The target was the sugar-non-specific nuclease inhibitor NuiA-like protein from Polyangiaceae.

Target sequence: MLGQKLEPLMQSIEEAAAGLLFPSESDFPIEAYRFGPEEPSPEVLVHARGLPLDTPVEQTTVASFFEGVVEGDDDTAGRFRALVDLLERELSDLRVYRVGKVDIEAFVLGRHPSGVWLGVTTKLVET

Starting minibinder: SIPFIMFIASKMSIEELEIFYKTLKKLVQKFKKNPGILSEEEMKFLRRLNYKIMKLLIKRKKAQ

Structure prediction before any mutation:
Amino acid sequence: MLGQKLEPLMQSIEEAAAGLLFPSESDFPIEAYRFGPEEPSPEVLVHARGLPLDTPVEQTTVASFFEGVVEGDDDTAGRFRALVDLLERELSDLRVYRVGKVDIEAFVLGRHPSGVWLGVTTKLVET
Amino acid sequence: SIPFIMFIASKMSIEELEIFYKTLKKLVQKFKKNPGILSEEEMKFLRRLNYKIMKLLIKRKKAQ
Repeated sequence: MLGQKLEPLMQSIEEAAAGLLFPSESDFPIEAYRFGPEEPSPEVLVHARGLPLDTPVEQTTVASFFEGVVEGDDDTAGRFRALVDLLERELSDLRVYRVGKVDIEAFVLGRHPSGVWLGVTTKLVET
Repeated sequence: SIPFIMFIASKMSIEELEIFYKTLKKLVQKFKKNPGILSEEEMKFLRRLNYKIMKLLIKRKKAQ
């Protein structure tokens, strides 16, 4: 399948994630997110979020981040698989950043052929 | 209490823990669809337990 242009891809991500809640100790919406032309890094993300420079940032893989939620034959698991497939199909160099402790902001970001980094963001609670 | 349940869960095999997790996930989905069966506090407990069991299962699989 030929890759989508930036704006249609953002719309496809929004539609794939619409009404989908990422389950942790609390449920939070998954939202399409455009990071921009700068390569993401722990330092850039912490600065962009207005957080202390020593805020913990964990980098992980898409497979690890979505592990558990993509398993099963329920509709929600199927929607998570479809979202991951879309991101992996349309974006390169996919990365996951988990920013903070207890109250975590998660950023799933990949590079679009246009050079812009984008994907999805959500929140987690882990006590 | 969740700490007591997690202590018991730490004694389960990976296979048992998978069944436990899948059951908890189904229960969370069921009670979300049928609001009012559980109190808000009971529902919060169930969500937290399901998540902690999921994280334990993933951790155990990575340690194997």

All structures and outcomes described here were computed predictions, and none was measured experimentally.

## Variant 1: K52E

Here K52E, in the binder's third helix, was examined, and it diminished predicted binding. K52 had formed a salt bridge with target E25 and a hydrogen bond to the backbone of target T127. The variant could not be placed reliably on the target, but glutamate cannot donate that hydrogen bond and would probably be repelled by E25. The starting design remained the parent.

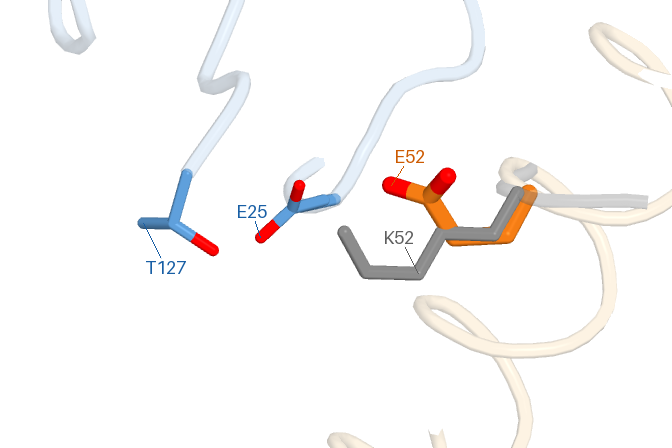
K52E beside target E25 and T127, with the old side chain in gray, the new one in orange and target residues in blue. Here and below, any dashes link polar atoms that lie close in one sampled model; only those that persist from model to model count as bonds in the text.

## Variant 2: K25L and K52Q

Against the parent, the variant with K25L and K52Q lost on predicted affinity. Binder K25, in the second helix, had paired with target D74 and hydrogen-bonded to the backbone of target E71, while binder K52 had engaged target E25 and T127. No dependable structure emerged. Both changes removed a positive charge facing an acidic residue, a plausible cost, though their shares could not be separated.

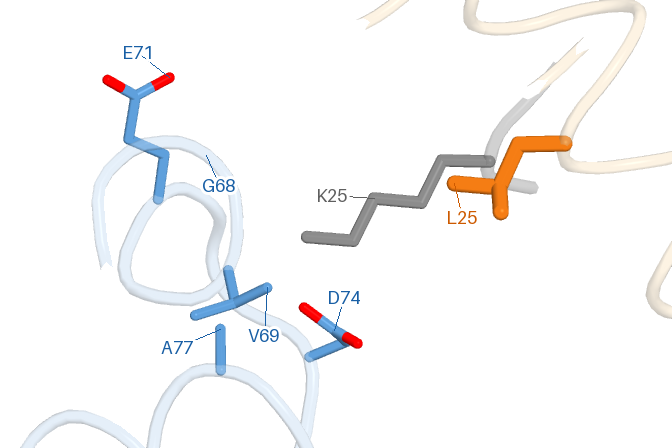
K25L among target G68, V69, E71, D74 and A77.

## Variant 3: Q29E

Introducing Q29E left modelled binding essentially intact. Q29, in the binder's second helix, had hydrogen-bonded to target D74, whereas the glutamate only grazed target T76. That hydrogen bond therefore appeared dispensable in this setting. With nothing gained, the parent was kept.

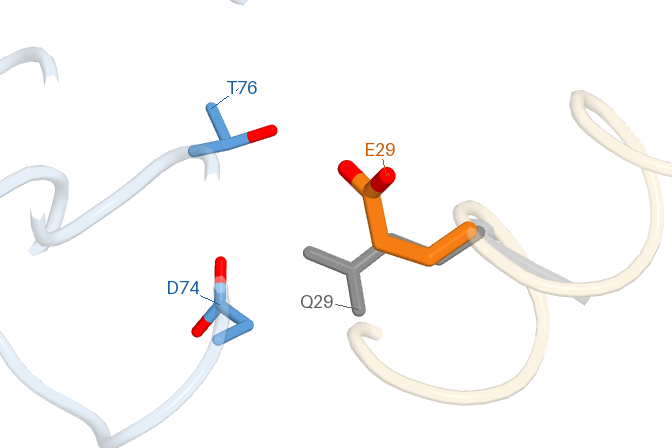
Q29E near target D74 and T76.

## Variant 4: Y51R and K62H

Here Y51R and K62H, both in the third helix, were examined together, and computed binding was diminished. Binder Y51 had rested against target P23, S24, E25 and E126 and hydrogen-bonded to E126. Binder K62 had made only glancing contact with target S64 and E67. The new arrangement was uncertain. Arginine may have been a poor substitute for a broad aromatic ring, even among acidic neighbors, but the histidine could also have contributed.

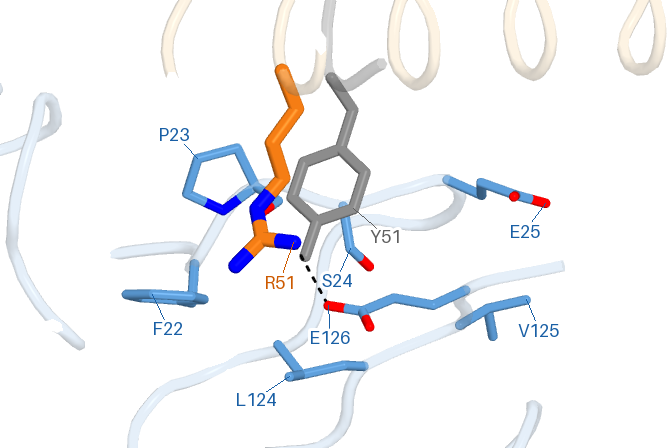
Y51R with target residues F22 to E25 and L124 to E126.

## Variant 5: K44R and L56I

Against the parent, the variant with K44R and L56I roughly tied on predicted affinity. Neither of these third-helix positions kept a consistent contact with the target, before or after. Conservative exchanges outside the contact surface apparently mattered little, and they were not carried forward.

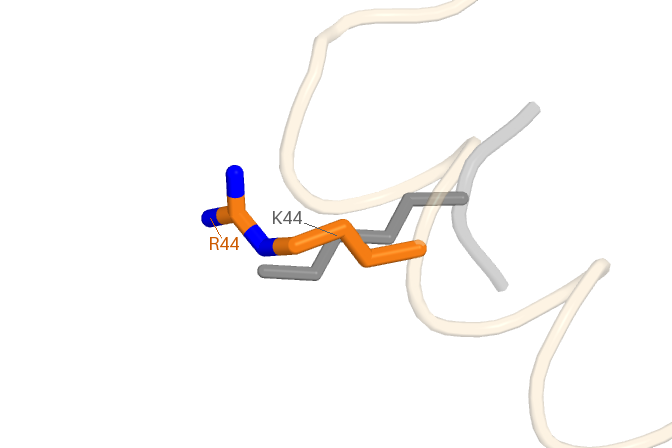
K44R, with no target residue near enough to be drawn.

## Variant 6: R48L and M54V

Introducing R48L and M54V into the third helix lowered predicted binding. Binder R48 had lain along target E25, formed a salt bridge with it and hydrogen-bonded to target T127. Binder M54 had covered target G68. The modelled complex was too uncertain to show new contacts. Leucine lacks arginine's polar chemistry, and the short, branched valine may not reach a glycine surface as methionine can, so either change could have been responsible.

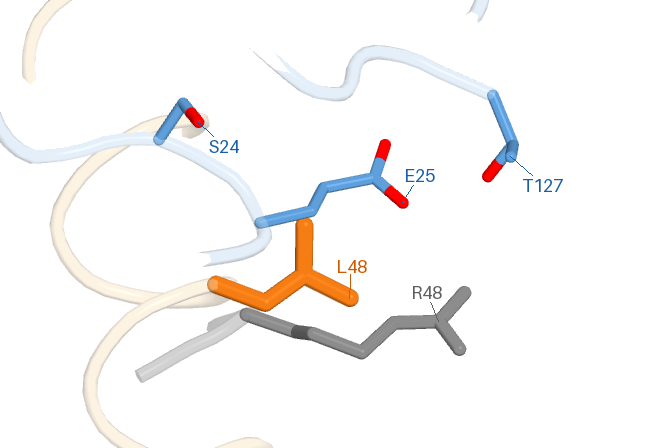
R48L beside target S24, E25 and T127.

## Variant 7: R47Y and Y51N

Here the pair R47Y and Y51N was examined, and it weakened modelled binding. R47, in the binder's third helix, had formed a salt bridge with target D27, which a neutral tyrosine could not reproduce. Asparagine at binder position 51 offered much less surface than the ring that had spanned target P23 to E25 and E126. The variant found no convincing placement, and the two likely costs could not be told apart.

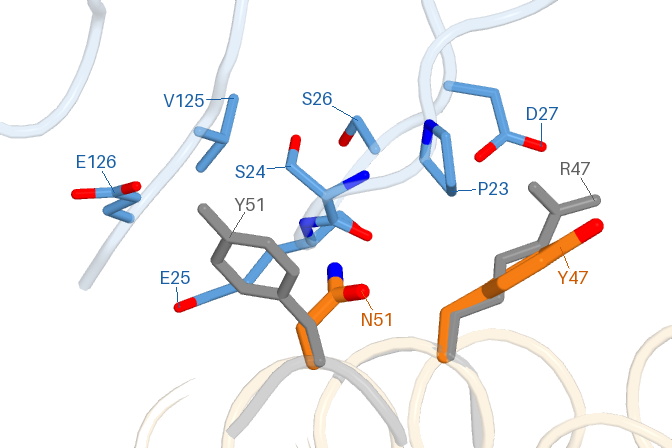
Y51N and R47Y laid onto the parent's pose, near target P23 to D27, V125 and E126.

## Variant 8: R48Y

Against the parent, still the starting design, the R48Y variant lost on computed affinity. Its geometry was unresolved, but this single change showed that binder position 48 mattered in its own right. Tyrosine can pack and donate a hydrogen bond, yet cannot form a salt bridge with target E25. A need for positive charge would fit both this result and the earlier one involving leucine.

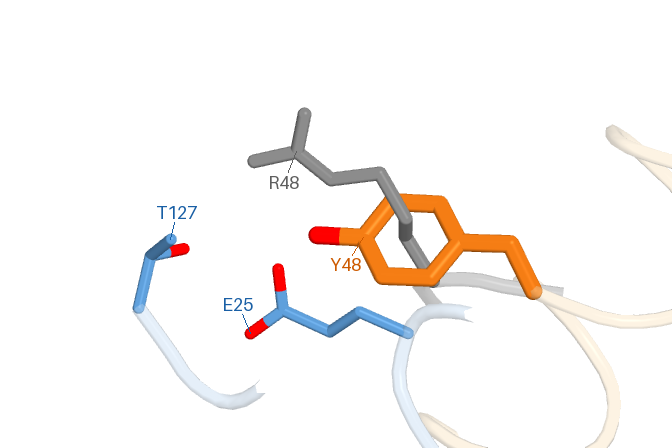
R48Y next to target E25 and T127.

## Variant 9: K61R

Introducing K61R raised predicted binding. Near the end of the binder's third helix, K61 had only brushed target E71, whereas R61 formed a salt bridge with it. Since the charge was unchanged, the gain probably came from geometry: arginine reaches farther, and its flat guanidinium group is well suited to meeting a carboxylate. This variant became the parent.

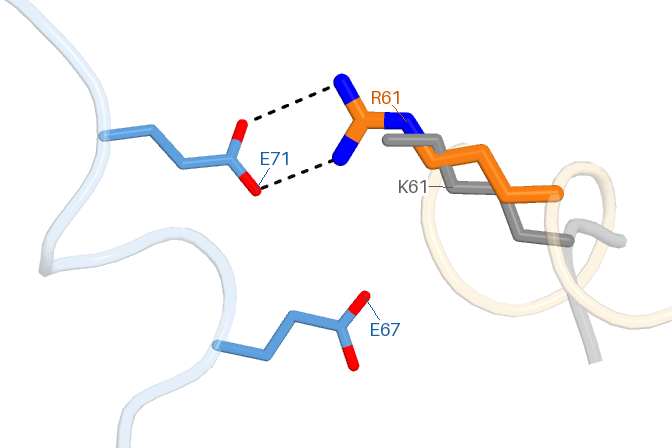
K61R with target E67 and E71.

## Variant 10: Y51G and K52L

Here Y51G and K52L were examined, and predicted binding was greatly diminished. In the parent, Y51 had packed against target P23, S24 and E126 and hydrogen-bonded to E126, while K52 had held target E25 and the T127 backbone. No trustworthy complex was obtained. Removing a ring and a charge side by side probably stripped this patch of much of its support, and glycine may also have loosened the helix.

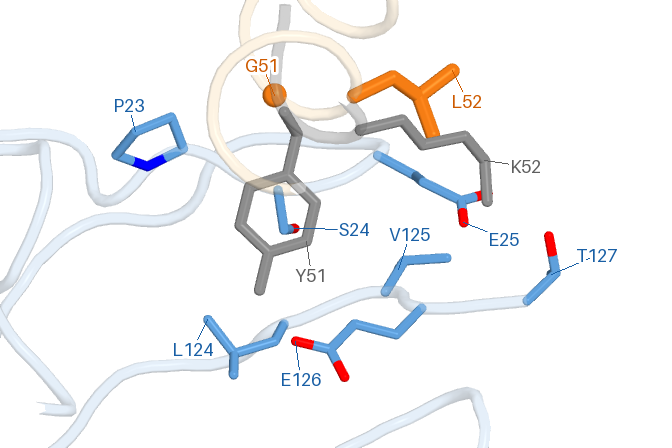
Y51G and K52L with target P23 to E25 and L124 to T127.

## Variant 11: M54Q and R61N

Against the parent, the variant with M54Q and R61N lost heavily on modelled affinity and was set aside. Binder M54 had lain against target G68, and binder R61 had paired with target E71. Where the replacements sat could not be established. Glutamine put a polar amide at a packing position, and asparagine was short and uncharged, so both were plausible causes.

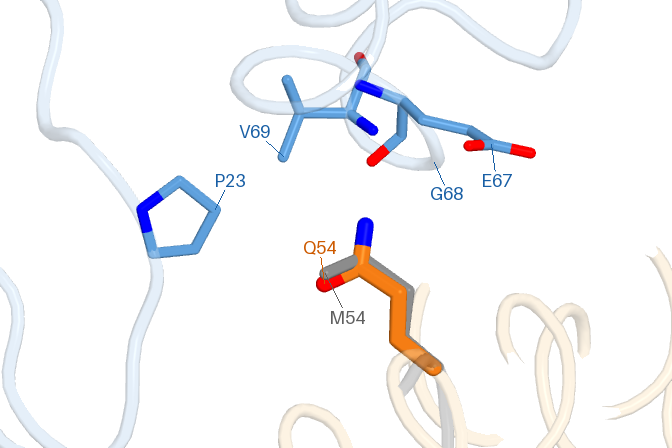
M54Q laid onto the parent's pose, near target P23, E67, G68 and V69.

## Variant 12: R47K and I58F

Introducing R47K and I58F raised computed binding. Binder K47 preserved the salt bridge with target D27, and F58, farther along the third helix, covered target E67 and G68 where isoleucine had met only E67. The second helix's contacts shifted too: binder Y21 lost its hydrogen bond to the target G68 backbone, while binder K25 gained one there and gave up its salt bridge with target D74. Neither change could be credited alone, and both passed into the new parent.

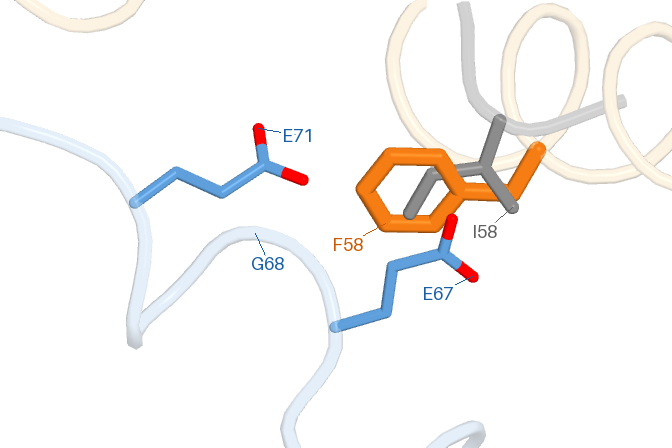
I58F beside target E67, G68 and E71.

## Variant 13: F58I and K62R

Here the reversion F58I was examined together with K62R, and predicted binding was enhanced. Binder I58 again contacted only target E67. Binder Y21 regained its hydrogen bond to the target G68 backbone and also packed there, while binder K25 left G68 and recovered target D74.

In the parent, K62 already had a hydrogen bond to target S64 and a salt bridge with target E67, and R62 kept both. Arginine may have made these contacts more favorably, or the smaller residue at 58 may have left room for Y21. This variant became the parent, carrying K47, R61 and R62.

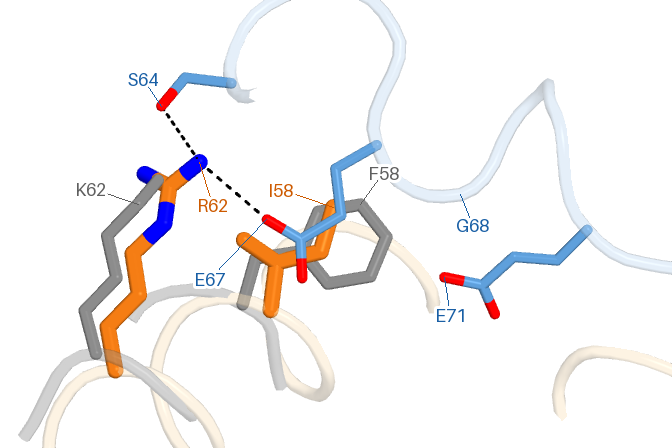
F58I and K62R with target S64, E67, G68 and E71.

## Variant 14: R61K

Against the parent, the R61K variant lost by a wide margin on predicted affinity. Binder R61 had by now bridged target E67 and E71, whereas lysine paired only with E71. The packing of binder Y21 against target G68 also disappeared. Together with variant 9, this isolated a preference for arginine at position 61, probably because its broad charged group could span neighboring carboxylates.

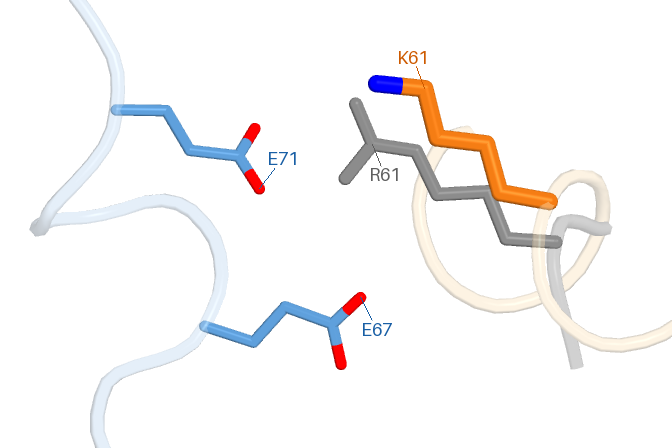
R61K near target E67 and E71.

## Variant 15: Q29K

Introducing Q29K lowered modelled binding. Binder Q29 had both hydrogen-bonded to and packed against target D74, but lysine merely skimmed target D74 and D75. Adding positive charge near acidic residues thus did not ensure a salt bridge. Glutamate had also given up the hydrogen bond, in an earlier parent and without evident cost, so that loss alone did not explain the result.

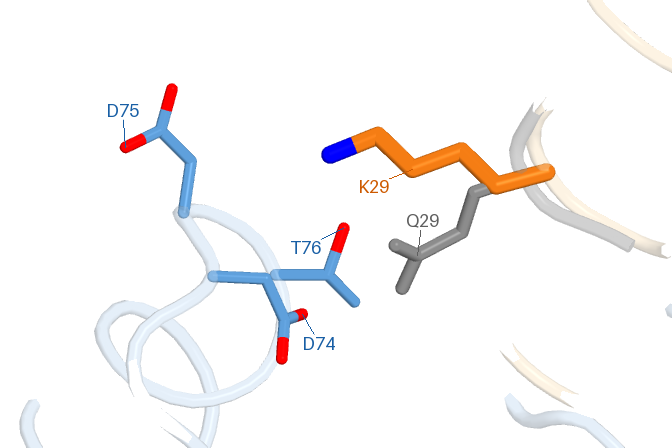
Q29K beside target D74, D75 and T76.

## Variant 16: K32L and R62N

Here K32L and R62N were examined, and computed binding fell sharply. K32, in the binder's second helix, had formed a salt bridge with target D27, which leucine scarcely reached. Binder N62 made no lasting contact where arginine had engaged target S64 and E67. Losing charge pairs in separate parts of the interface probably accounted for the large drop, though neither change was tested alone.

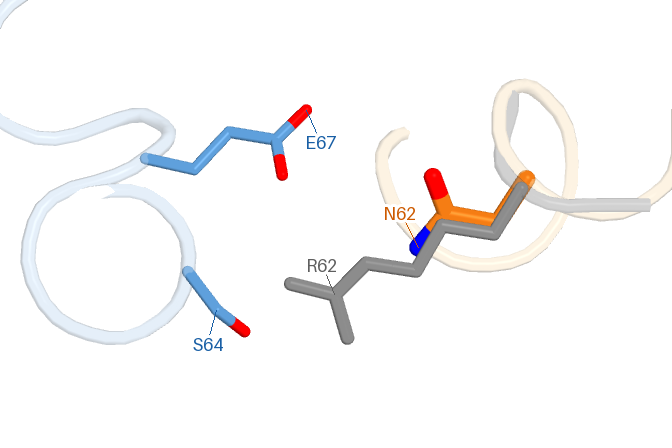
R62N with target S64 and E67.

## Variant 17: K55R and R61E

Against the parent, the variant with K55R and R61E lost substantially on predicted affinity. In the binder's third helix, R55 stayed close to the like-charged target R98, as lysine had, but lacked lysine's salt bridge with target E126. Binder E61 put a negative charge near target E67 in place of the bridges to E67 and E71, and binder Y21 no longer packed against target G68. Both changed positions seemed to be left with uncompensated repulsion.

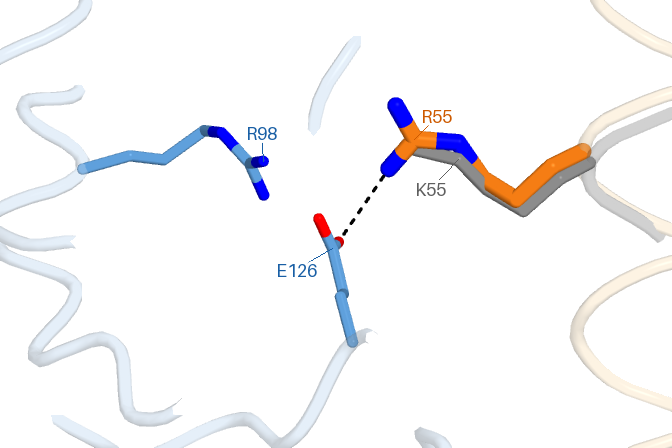
K55R near target R98 and E126.

## Variant 18: K44R and K47R

Introducing K44R and K47R lowered predicted binding, and the parent was retained. Binder position 44 again had no persistent partner. Binder K47 had formed a salt bridge with target D27, whereas R47 made only marginal contact with target S24, E25 and D27. This pointed to position 47, in keeping with variants 5 and 12. The inference was tentative, because the change was never isolated and arginine had reached D27 in the starting design.

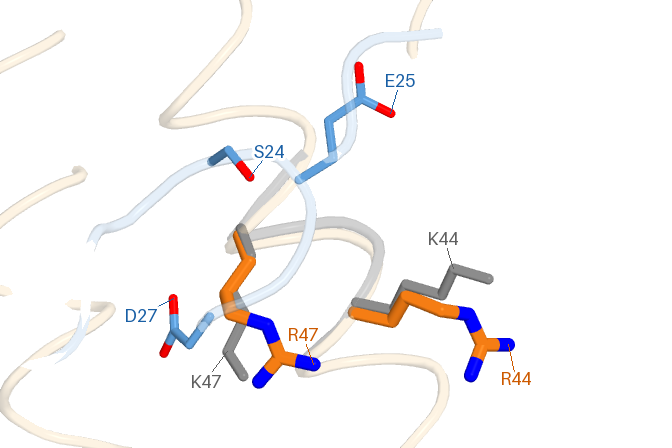
K47R and K44R with target S24, E25 and D27.

## The resulting design and the target's preferences

Variant 13 ranked highest in the series. It differed from the start by R47K, K61R and K62R, was predicted to bind far better, and had a confidently modelled interface.

Final sequence: SIPFIMFIASKMSIEELEIFYKTLKKLVQKFKKNPGILSEEEMKFLKRLNYKIMKLLIKRRRAQ

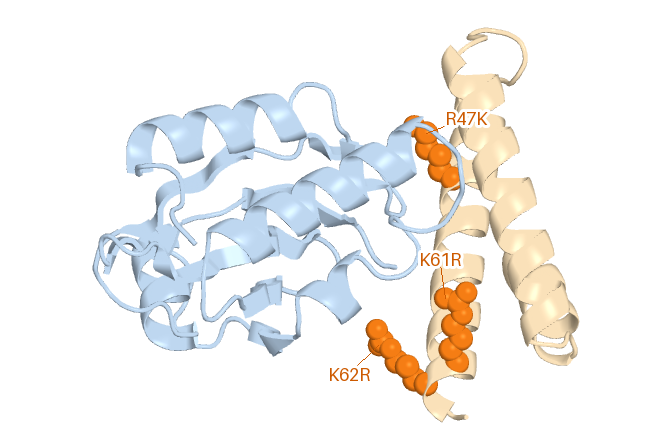
The whole final complex, with the target in pale blue, the binder in pale orange and the side chains that differ from the start as orange spheres.

The predictions favored a binder whose second and third helices laid positive side chains along the target's acidic loops. The clearest preference was for arginine at binder position 61, facing target E67 and E71. Single changes also supported binder R48 and K52, both paired with target E25. Evidence from combined changes was consistent with binder K32 and K47 at target D27, binder K25 at target D74, binder K55 at target E126, and binder R62 at target S64 and E67.

Among these charges, the favored design kept aromatic and nonpolar packing: binder Y51 against target S24, E25 and E126, binder M54 and Y21 against target G68, and binder I58 against target E67. None of these was tested alone. Neutral glutamine at binder position 29 suited target D74, while binder positions 44 and 56 appeared to tolerate conservative exchange.

The predictions disfavored variants that neutralized or reversed the salt-bridging charges or gave up Y51 or M54, as well as lysine at position 29. They also argued against treating lysine and arginine as interchangeable: positive charge appeared to help where the side chain's length and shape brought it onto a target carboxylate.